Student: The target is an ArsR/SmtB family metalloregulator transcription factor from Eubacteriales: MKTFFALPVNLTNMSILFKALGDETRLGILWMLMNEDLCVGDLADRMSMSKSSISHQLRVLRSVQLVKRRRAGKKIFYAIKDEKQRAFLINIYGSQIEINQIVSSGEGCTSDY

The starting design is an 83-residue minibinder: ESLDERFLREARELASEAAPPGSPVQKHLLKFAYKSAQLIQQAEEQGDEELAKELFKAAFRIFVLVAEFVKERAKEAASEEDQ

The predicted pose of the binder on its target:
Amino acid sequence: MKTFFALPVNLTNMSILFKALGDETRLGILWMLMNEDLCVGDLADRMSMSKSSISHQLRVLRSVQLVKRRRAGKKIFYAIKDEKQRAFLINIYGSQIEINQIVSSGEGCTSDY
Amino acid sequence: ESLDERFLREARELASEAAPPGSPVQKHLLKFAYKSAQLIQQAEEQGDEELAKELFKAAFRIFVLVAEFVKERAKEAASEEDQ
């Protein structure tokens, strides 16, 4: 049994994945998709970028299997591919649930009196 | 000092700047750093120094970008409470 085969594909795949993740725009896109599924236009608007630039970045993210497309009527939405990829991204970002809780806890605290 | 040890040392410094000690955010950043250091170490053990350098560079860039992103989101959350 050869120990070399235990990890050779994993290291190469991880290098490719890390290079795809090492981009501020792509990390921003992933952050937004962890919160909701979005079309190219929505992403472009939120990031103040052209649709063509966003489409290019999404192609890169699809090539490393982090995101998927789904069709809903005339629109194409992008989403995190699977729960496995979502769990991986949660380990990177770490604070999304806590930030969401901060936003939610702001309700009902008005001094009307 | 090997590449994996240097990566982990520098990543710990950035994690300390990005989040309070013991916070869930810091724990997640350190977990990513430890996993990345393990990949770098595996490449070194295979004698593939170019892959180890590529993994270091790519992982460190991710870590820097994510740490800054977390800081900006926490800053935005704090500012929204002033409304």
């Amino acid at each position: 049994m050869k120990t070399f085969f235990a990890l050779p594909v994993n290291l190469t795949n991880m290098s490719i994945l890390f290079k795809a993740l090492g981009d501020e725009t792509r990390l921003g896109i992933l952050w937004m998709l962890m919160n909701e599924d979005l079309c190219v236009g929505d992403l472009a608007d939120r990031m103040s970028m052209s649709k063509s630039s966003i489409s290019h970045q999404l192609r890169v993210l699809r090539s490393v299997q982090l995101v998927k497309r789904r069709r809903a009527g005339k629109k194409i939405f992008y989403a995190i591919k699977d729960e496995k990829q979502r769990a991986f991204l949660i380990n990177i970002y770490g604070s999304q649930i806590e930030i969401n809780q901060i936003v939610s806890s702001g309700e009902g605290c008005t001094s009307d009196y | 000092e090997s590449l994996d040890e240097r990566f982990l040392r520098e990543a710990r410094e950035l994690a300390s700047e990005a989040a309070p000690p013991g916070s869930p955010v810091q724990k997640h950043l350190l977990k990513f750093a430890y996993k990345s250091a393990q990949l770098i170490q595996q490449a070194e053990e295979q004698g593939d120094e170019e892959l180890a350098k590529e993994l270091f560079k790519a992982a460190f860039r991710i870590f820097v970008l994510v740490a800054e992103f977390v800081k900006e989101r926490a800053k935005e959350a704090a500012s929204e409470e002033d409304q």

How does it sit?

Tutor: Its second and third helices form the interface. Binder Phe32, Leu39, Leu55, Ala58, Ala59 and Ile62 surround target Phe18, while binder Glu54 pairs with target Lys19. All structures and binding effects here come from computation, not experiment.

Student: Binder Lys35 has no steady contact, and Val66 rests against target Leu27, Ile92 and Tyr93. Would K35T with V66L tighten or loosen the grip?

Tutor: Tighten it, the predictions say, so this becomes the working design. Thr35 meets target Phe4 and Phe5, while Leu66 only grazes Ile92, Ser95 and Gln96. Covering those aromatic rings may help, but neither mutation is tested alone.

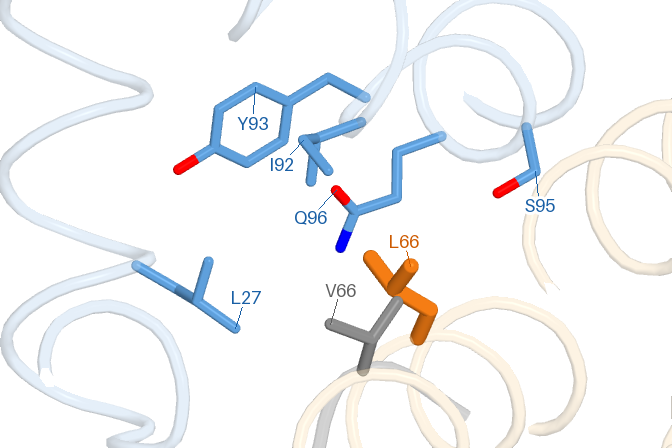
V66L near target Leu27, Ile92, Tyr93, Ser95 and Gln96, with the old side chain gray, the new orange and target residues blue. Each close-up shows one of several predicted models, with close polar atoms joined by dashes; the text follows the consensus of the predictions, so the two can differ.

Student: Ala59 touches target Phe18, and Ile62 touches Phe18 and Leu21. What do A59F and I62K do to binding?

Tutor: They severely impair predicted binding, and no reliable pose emerges. Extra bulk and a buried charge may disrupt this hydrophobic patch.

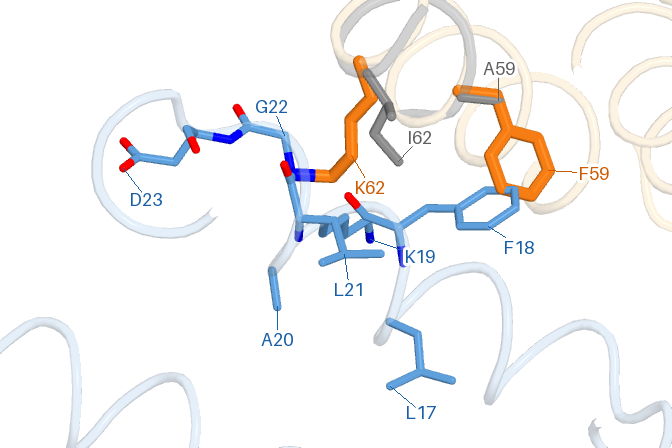
A59F and I62K laid onto the earlier pose, near target Phe18 and Leu21.

Student: Ser36 brushes target Phe5 and Phe18, and Phe69 lies against Gln96. Is the effect of S36A with F69N positive, negative or null?

Tutor: Positive for predicted affinity, and both stay. Ala36 has no steady contact, and Asn69 still meets target Gln96. Alanine may stabilize the helix, and asparagine may suit its polar neighbor.

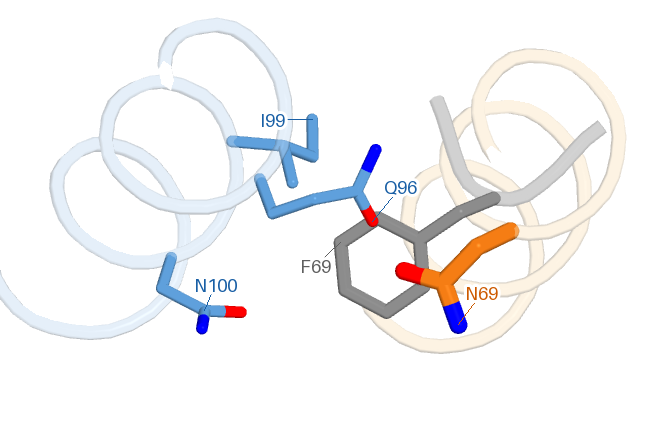
F69N beside target Gln96, Ile99 and Asn100.

Student: His28 contacts target Gly94, Ser95 and Glu98; Glu54 pairs with Lys19; Leu55 covers Leu11, Met14, Ser15 and Phe18; Glu80 has no steady partner. Are H28M, E54P, L55M and E80N likely to strengthen binding?

Tutor: No, they are predicted to weaken it greatly, leaving no dependable pose. Proline cannot keep the salt bridge and may distort the third helix, though the other mutations could contribute.

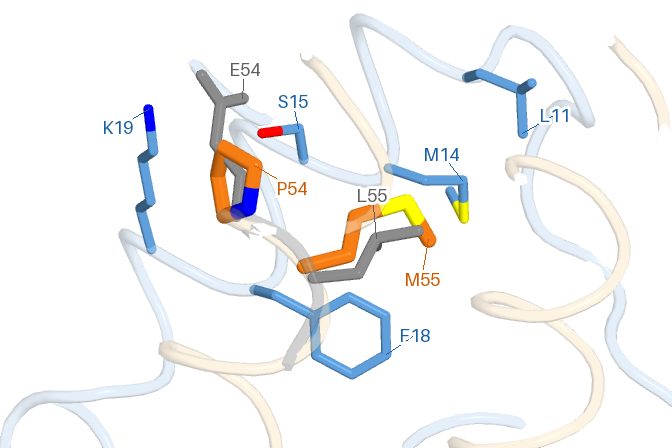
L55M and E54P near target Leu11, Met14, Phe18 and Lys19.

Student: Pro24 rests on target Glu98. Would P24R tighten or loosen the grip?

Tutor: Tighten it, as modelled, so it joins the working design. Arg24 keeps that contact and adds a salt bridge to the same glutamate, the likely source of the gain.

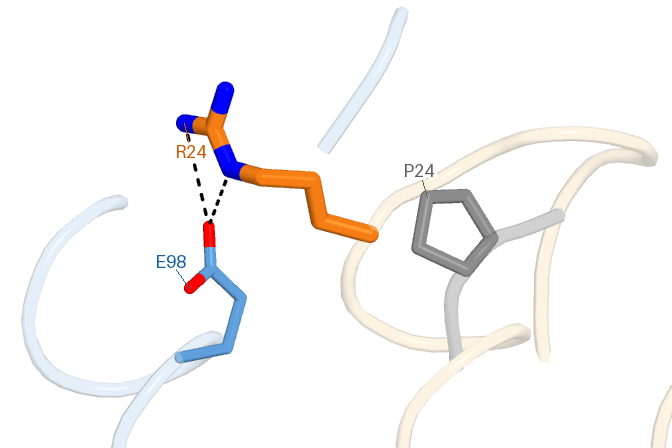
P24R beside target Glu98.

Student: Val25 touches target Glu98 and Ile99, while Gln46 skims Leu7, Pro8 and Leu11. Explain what V25P with Q46R does.

Tutor: The pair sharply impairs predicted binding. Arg46 settles against target Leu11, but Pro25 loses its contacts and Arg24 no longer packs against target Glu98. Proline may disturb the start of the second helix.

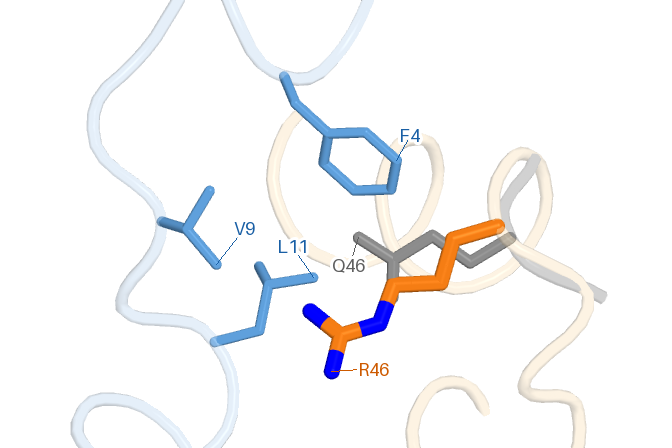
Q46R near target Phe4, Val9 and Leu11, with the old binder laid onto the new pose.

Student: Leu29 lies on target Ser95, and Glu81 has no steady contact. Is L29A with E81T positive, negative or null?

Tutor: Strongly negative for computed affinity. Ala29 hardly reaches target Ser95 and Thr81 stays unengaged, so losing leucine's packing is the likelier cause.

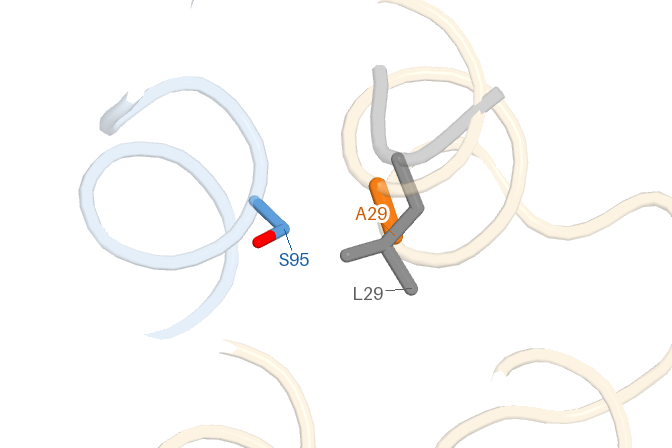
L29A beside target Ser95.

Student: Leu65 spans target Gly22, Asp23, Glu24 and Leu27. Is L65Q with E81R likely to strengthen binding?

Tutor: No, it is expected to weaken it. Gln65 retains only target Glu24 and Leu27, and Arg81 finds no partner. A polar side chain probably fills this spot less well.

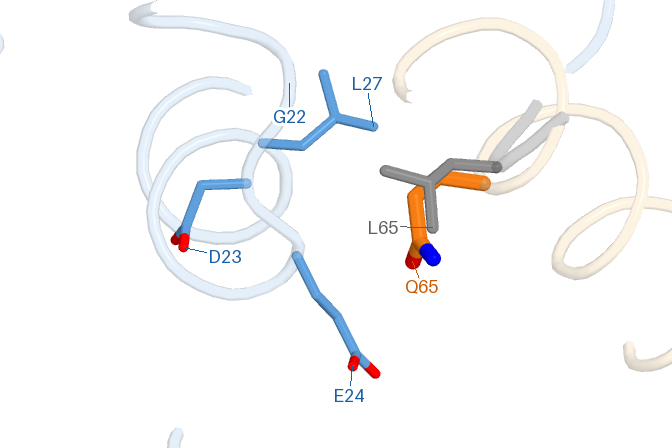
L65Q against target Gly22, Asp23, Glu24 and Leu27.

Student: Ala59 sits against target Phe18. Would A59M tighten or loosen the grip?

Tutor: Loosen it greatly, by prediction. Met59 touches the ring, but binder Phe32 and Leu55 lose it. In these surroundings, the longer side chain seems to crowd out its neighbors.

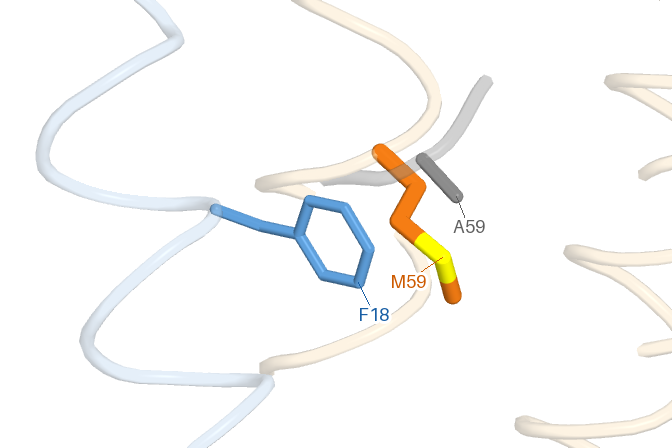
A59M beside target Phe18.

Student: Arg24 pairs with target Glu98, and Leu39 covers Leu11, Met14 and Phe18. What do R24P and L39R do?

Tutor: They badly impair modelled binding, with no trustworthy pose. A helpful salt bridge goes, and Arg39 probably pushes charge into a nonpolar patch.

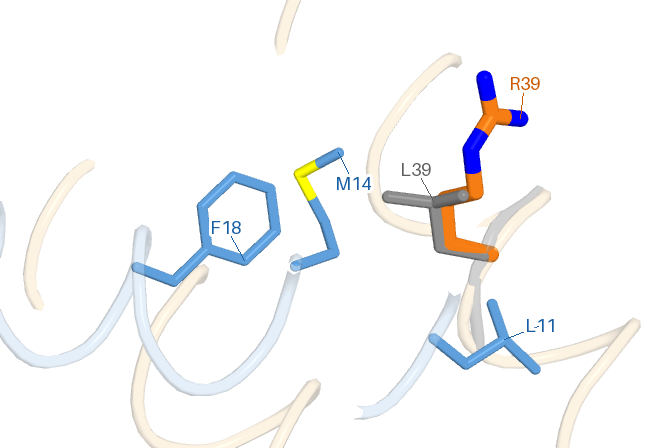
L39R laid onto the earlier pose, near target Leu11, Met14 and Phe18.

Student: Arg24 has that salt bridge, while Leu66 contacts target Gln96 and makes a backbone hydrogen bond to it. Is R24A with L66V positive, negative or null?

Tutor: Strongly negative in the predictions. Ala24 scarcely reaches target Glu98, and Val66 only brushes Ile92 and Ser95. Both shorter side chains plausibly give up useful contact.

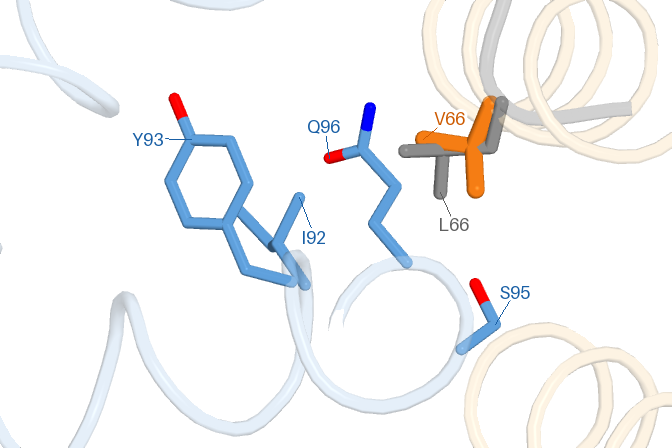
L66V near target Ile92, Tyr93, Ser95 and Gln96.

Student: Ala74 has no steady target contact. Is A74L likely to strengthen binding?

Tutor: No, it is predicted to be about neutral and is not kept. Leu74 finds no steady partner either, which may be why.

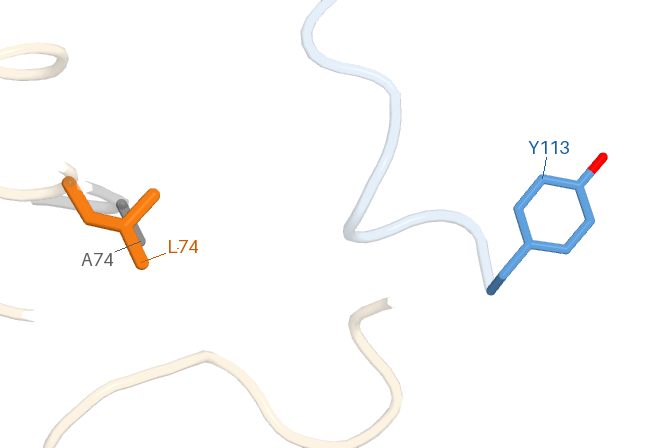
A74L with target Tyr113.

Student: His28 meets target Gly94, Ser95 and Glu98; Ile62 meets Phe18 and Leu21; Leu65 spans Gly22 to Glu24 and Leu27; Arg73 touches Ile99 and hydrogen-bonds to Asn100. Would H28K, I62V, L65I and R73K tighten or loosen the grip?

Tutor: Tighten it, as computed, and all enter the working design. Val62 and Ile65 keep the same partners, Lys28 loses target Glu98, and Lys73 loses the hydrogen bond. Elsewhere, binder Ser23 gains target Tyr113, and Leu39 gains Phe4. Subtle repacking is possible, but the contacts single out no cause.

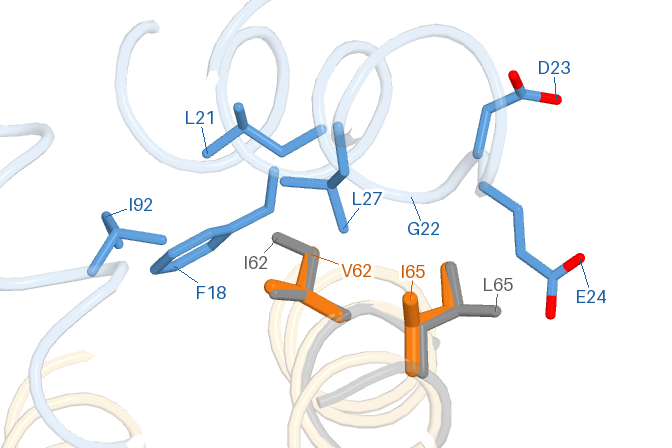
L65I and I62V near target Phe18, Leu21, Gly22 and Leu27.

Student: Thr35 lies against target Phe4 and Phe5. Explain what T35G does.

Tutor: It leaves predicted binding about unchanged, so Thr35 stays. Gly35 merely grazes those rings, suggesting that threonine's contacts are dispensable here.

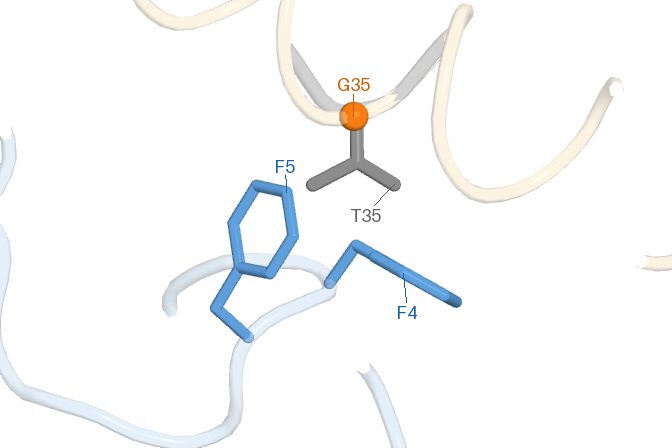
T35G beside target Phe4 and Phe5.

Student: Gln38 touches target Met1, and Glu68 has no steady partner. Is Q38E with E68R positive, negative or null?

Tutor: Roughly null for modelled affinity, and neither is kept. Glu38 hardly reaches target Met1, while Arg68 forms a salt bridge with target Glu24. The effects may cancel, or both may be small.

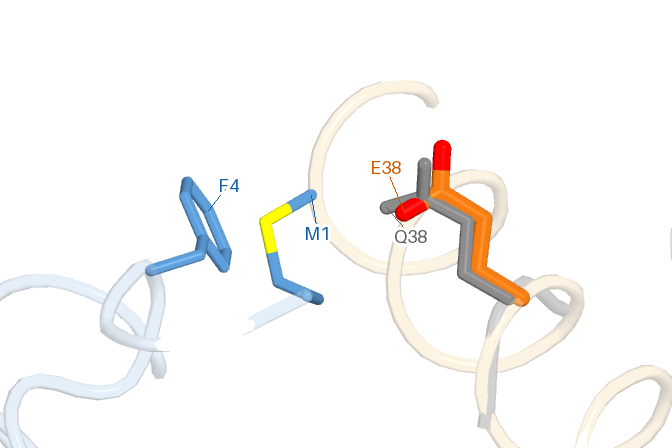
Q38E near target Met1 and Phe4.

Student: Arg61 rests on target Gly22, and Val62 on Phe18 and Leu21. Are R61Q and V62E likely to strengthen binding?

Tutor: No, predicted binding is far weaker, and the pose is uncertain. Like the earlier lysine trial, this suggests that position 62 tolerates charge poorly, though neither trial isolates it.

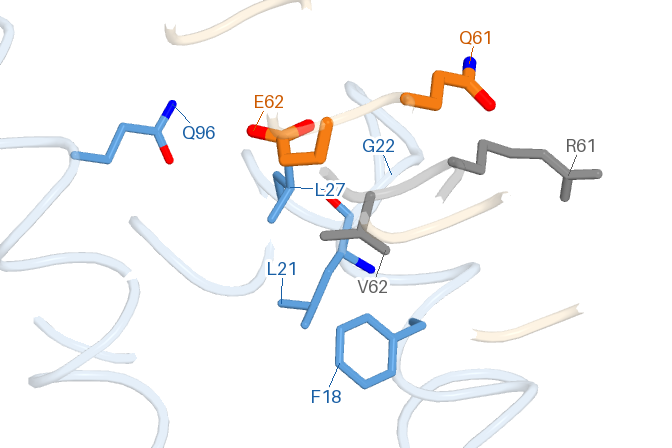
V62E and R61Q near target Phe18, Leu21 and Gly22.

Student: Pro20 touches target Tyr113; Phe32 meets Phe5, Phe18 and Ile92; Gln46 grazes Leu11; Ala58 meets Phe18 and Lys19. Would P20A, F32Y, Q46K and A58E tighten or loosen the grip?

Tutor: Loosen it greatly, in the model. The binder shifts, and no mutated residue holds a steady contact. A hydroxyl or a charge beside target Phe18 may be costly to bury.

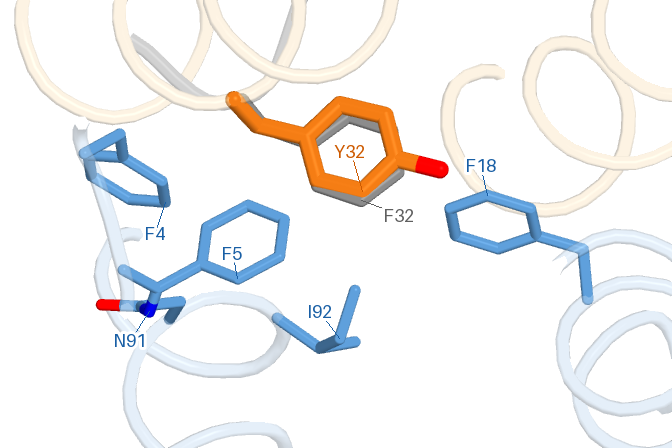
F32Y near target Phe5, Phe18 and Ile92.

Student: Leu39 covers target Phe4, Leu11, Met14 and Phe18, while Gln46 skims Leu11. What do L39G and Q46M do?

Tutor: They severely impair computed binding. Gly39 only brushes target Leu11 and Met14, and Met46 still just skims Leu11. Glycine probably leaves a cavity and may loosen the helix.

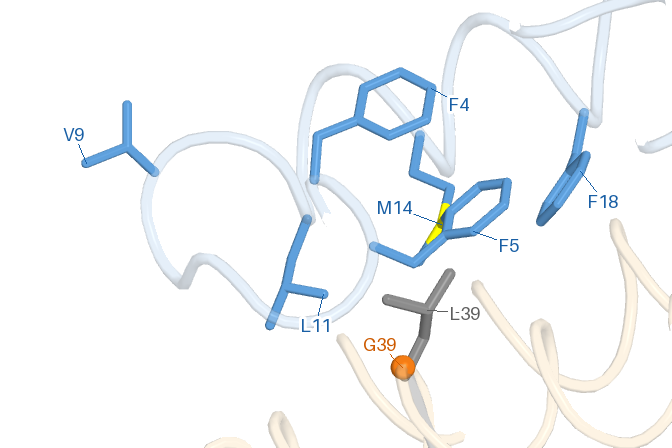
L39G among target Phe4, Leu11, Met14 and Phe18.

Student: Ile40 has no steady contact, and Ala59 touches target Phe18. Is I40V with A59M positive, negative or null?

Tutor: About null, by prediction, so neither is adopted. Met59 touches target Phe18, while binder Leu39 and Leu55 lose it. The smaller Val40 or Val62 may make methionine more tolerable than before, but the contacts do not settle this.

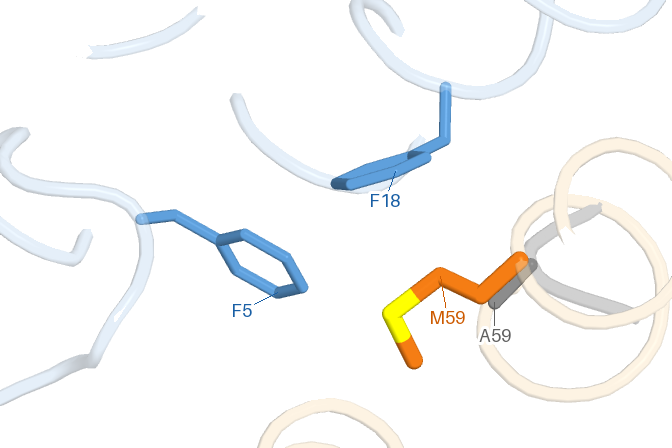
A59M near target Phe5 and Phe18.

Student: Which design comes out best, and what does this target want?

Tutor: The best carries P24R, H28K, K35T, S36A, I62V, L65I, V66L, F69N and R73K, and is predicted to bind far better than the start: ESLDERFLREARELASEAAPPGSRVQKKLLKFAYTAAQLIQQAEEQGDEELAKELFKAAFRVFVILAENVKEKAKEAASEEDQ

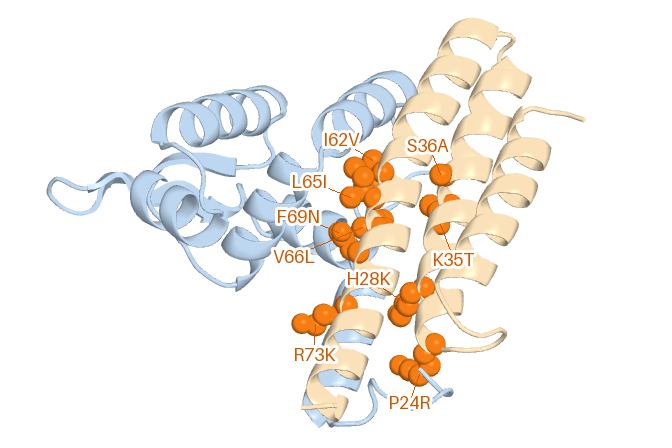
The final complex, with the target pale blue, the binder pale orange and side chains changed from the start as orange spheres.

Tutor: The predictions favor a close nonpolar fit around target Phe18, built from binder Phe32, Leu39, Leu55 and valine or isoleucine at 62, with alanine the safest choice at 58 and 59. They also favor leucine or isoleucine at 65, leucine at 29 against target Ser95, and arginine at 24 to pair with target Glu98. Keeping binder Val25, Glu54 and Leu66 looks prudent, while positions 35 and 74 seem tolerant. Though mostly from combined mutations, the predictions argue against charge at 39, 58 or 62, proline at 25 or 54, and shrinking the leucines at 29 or 39.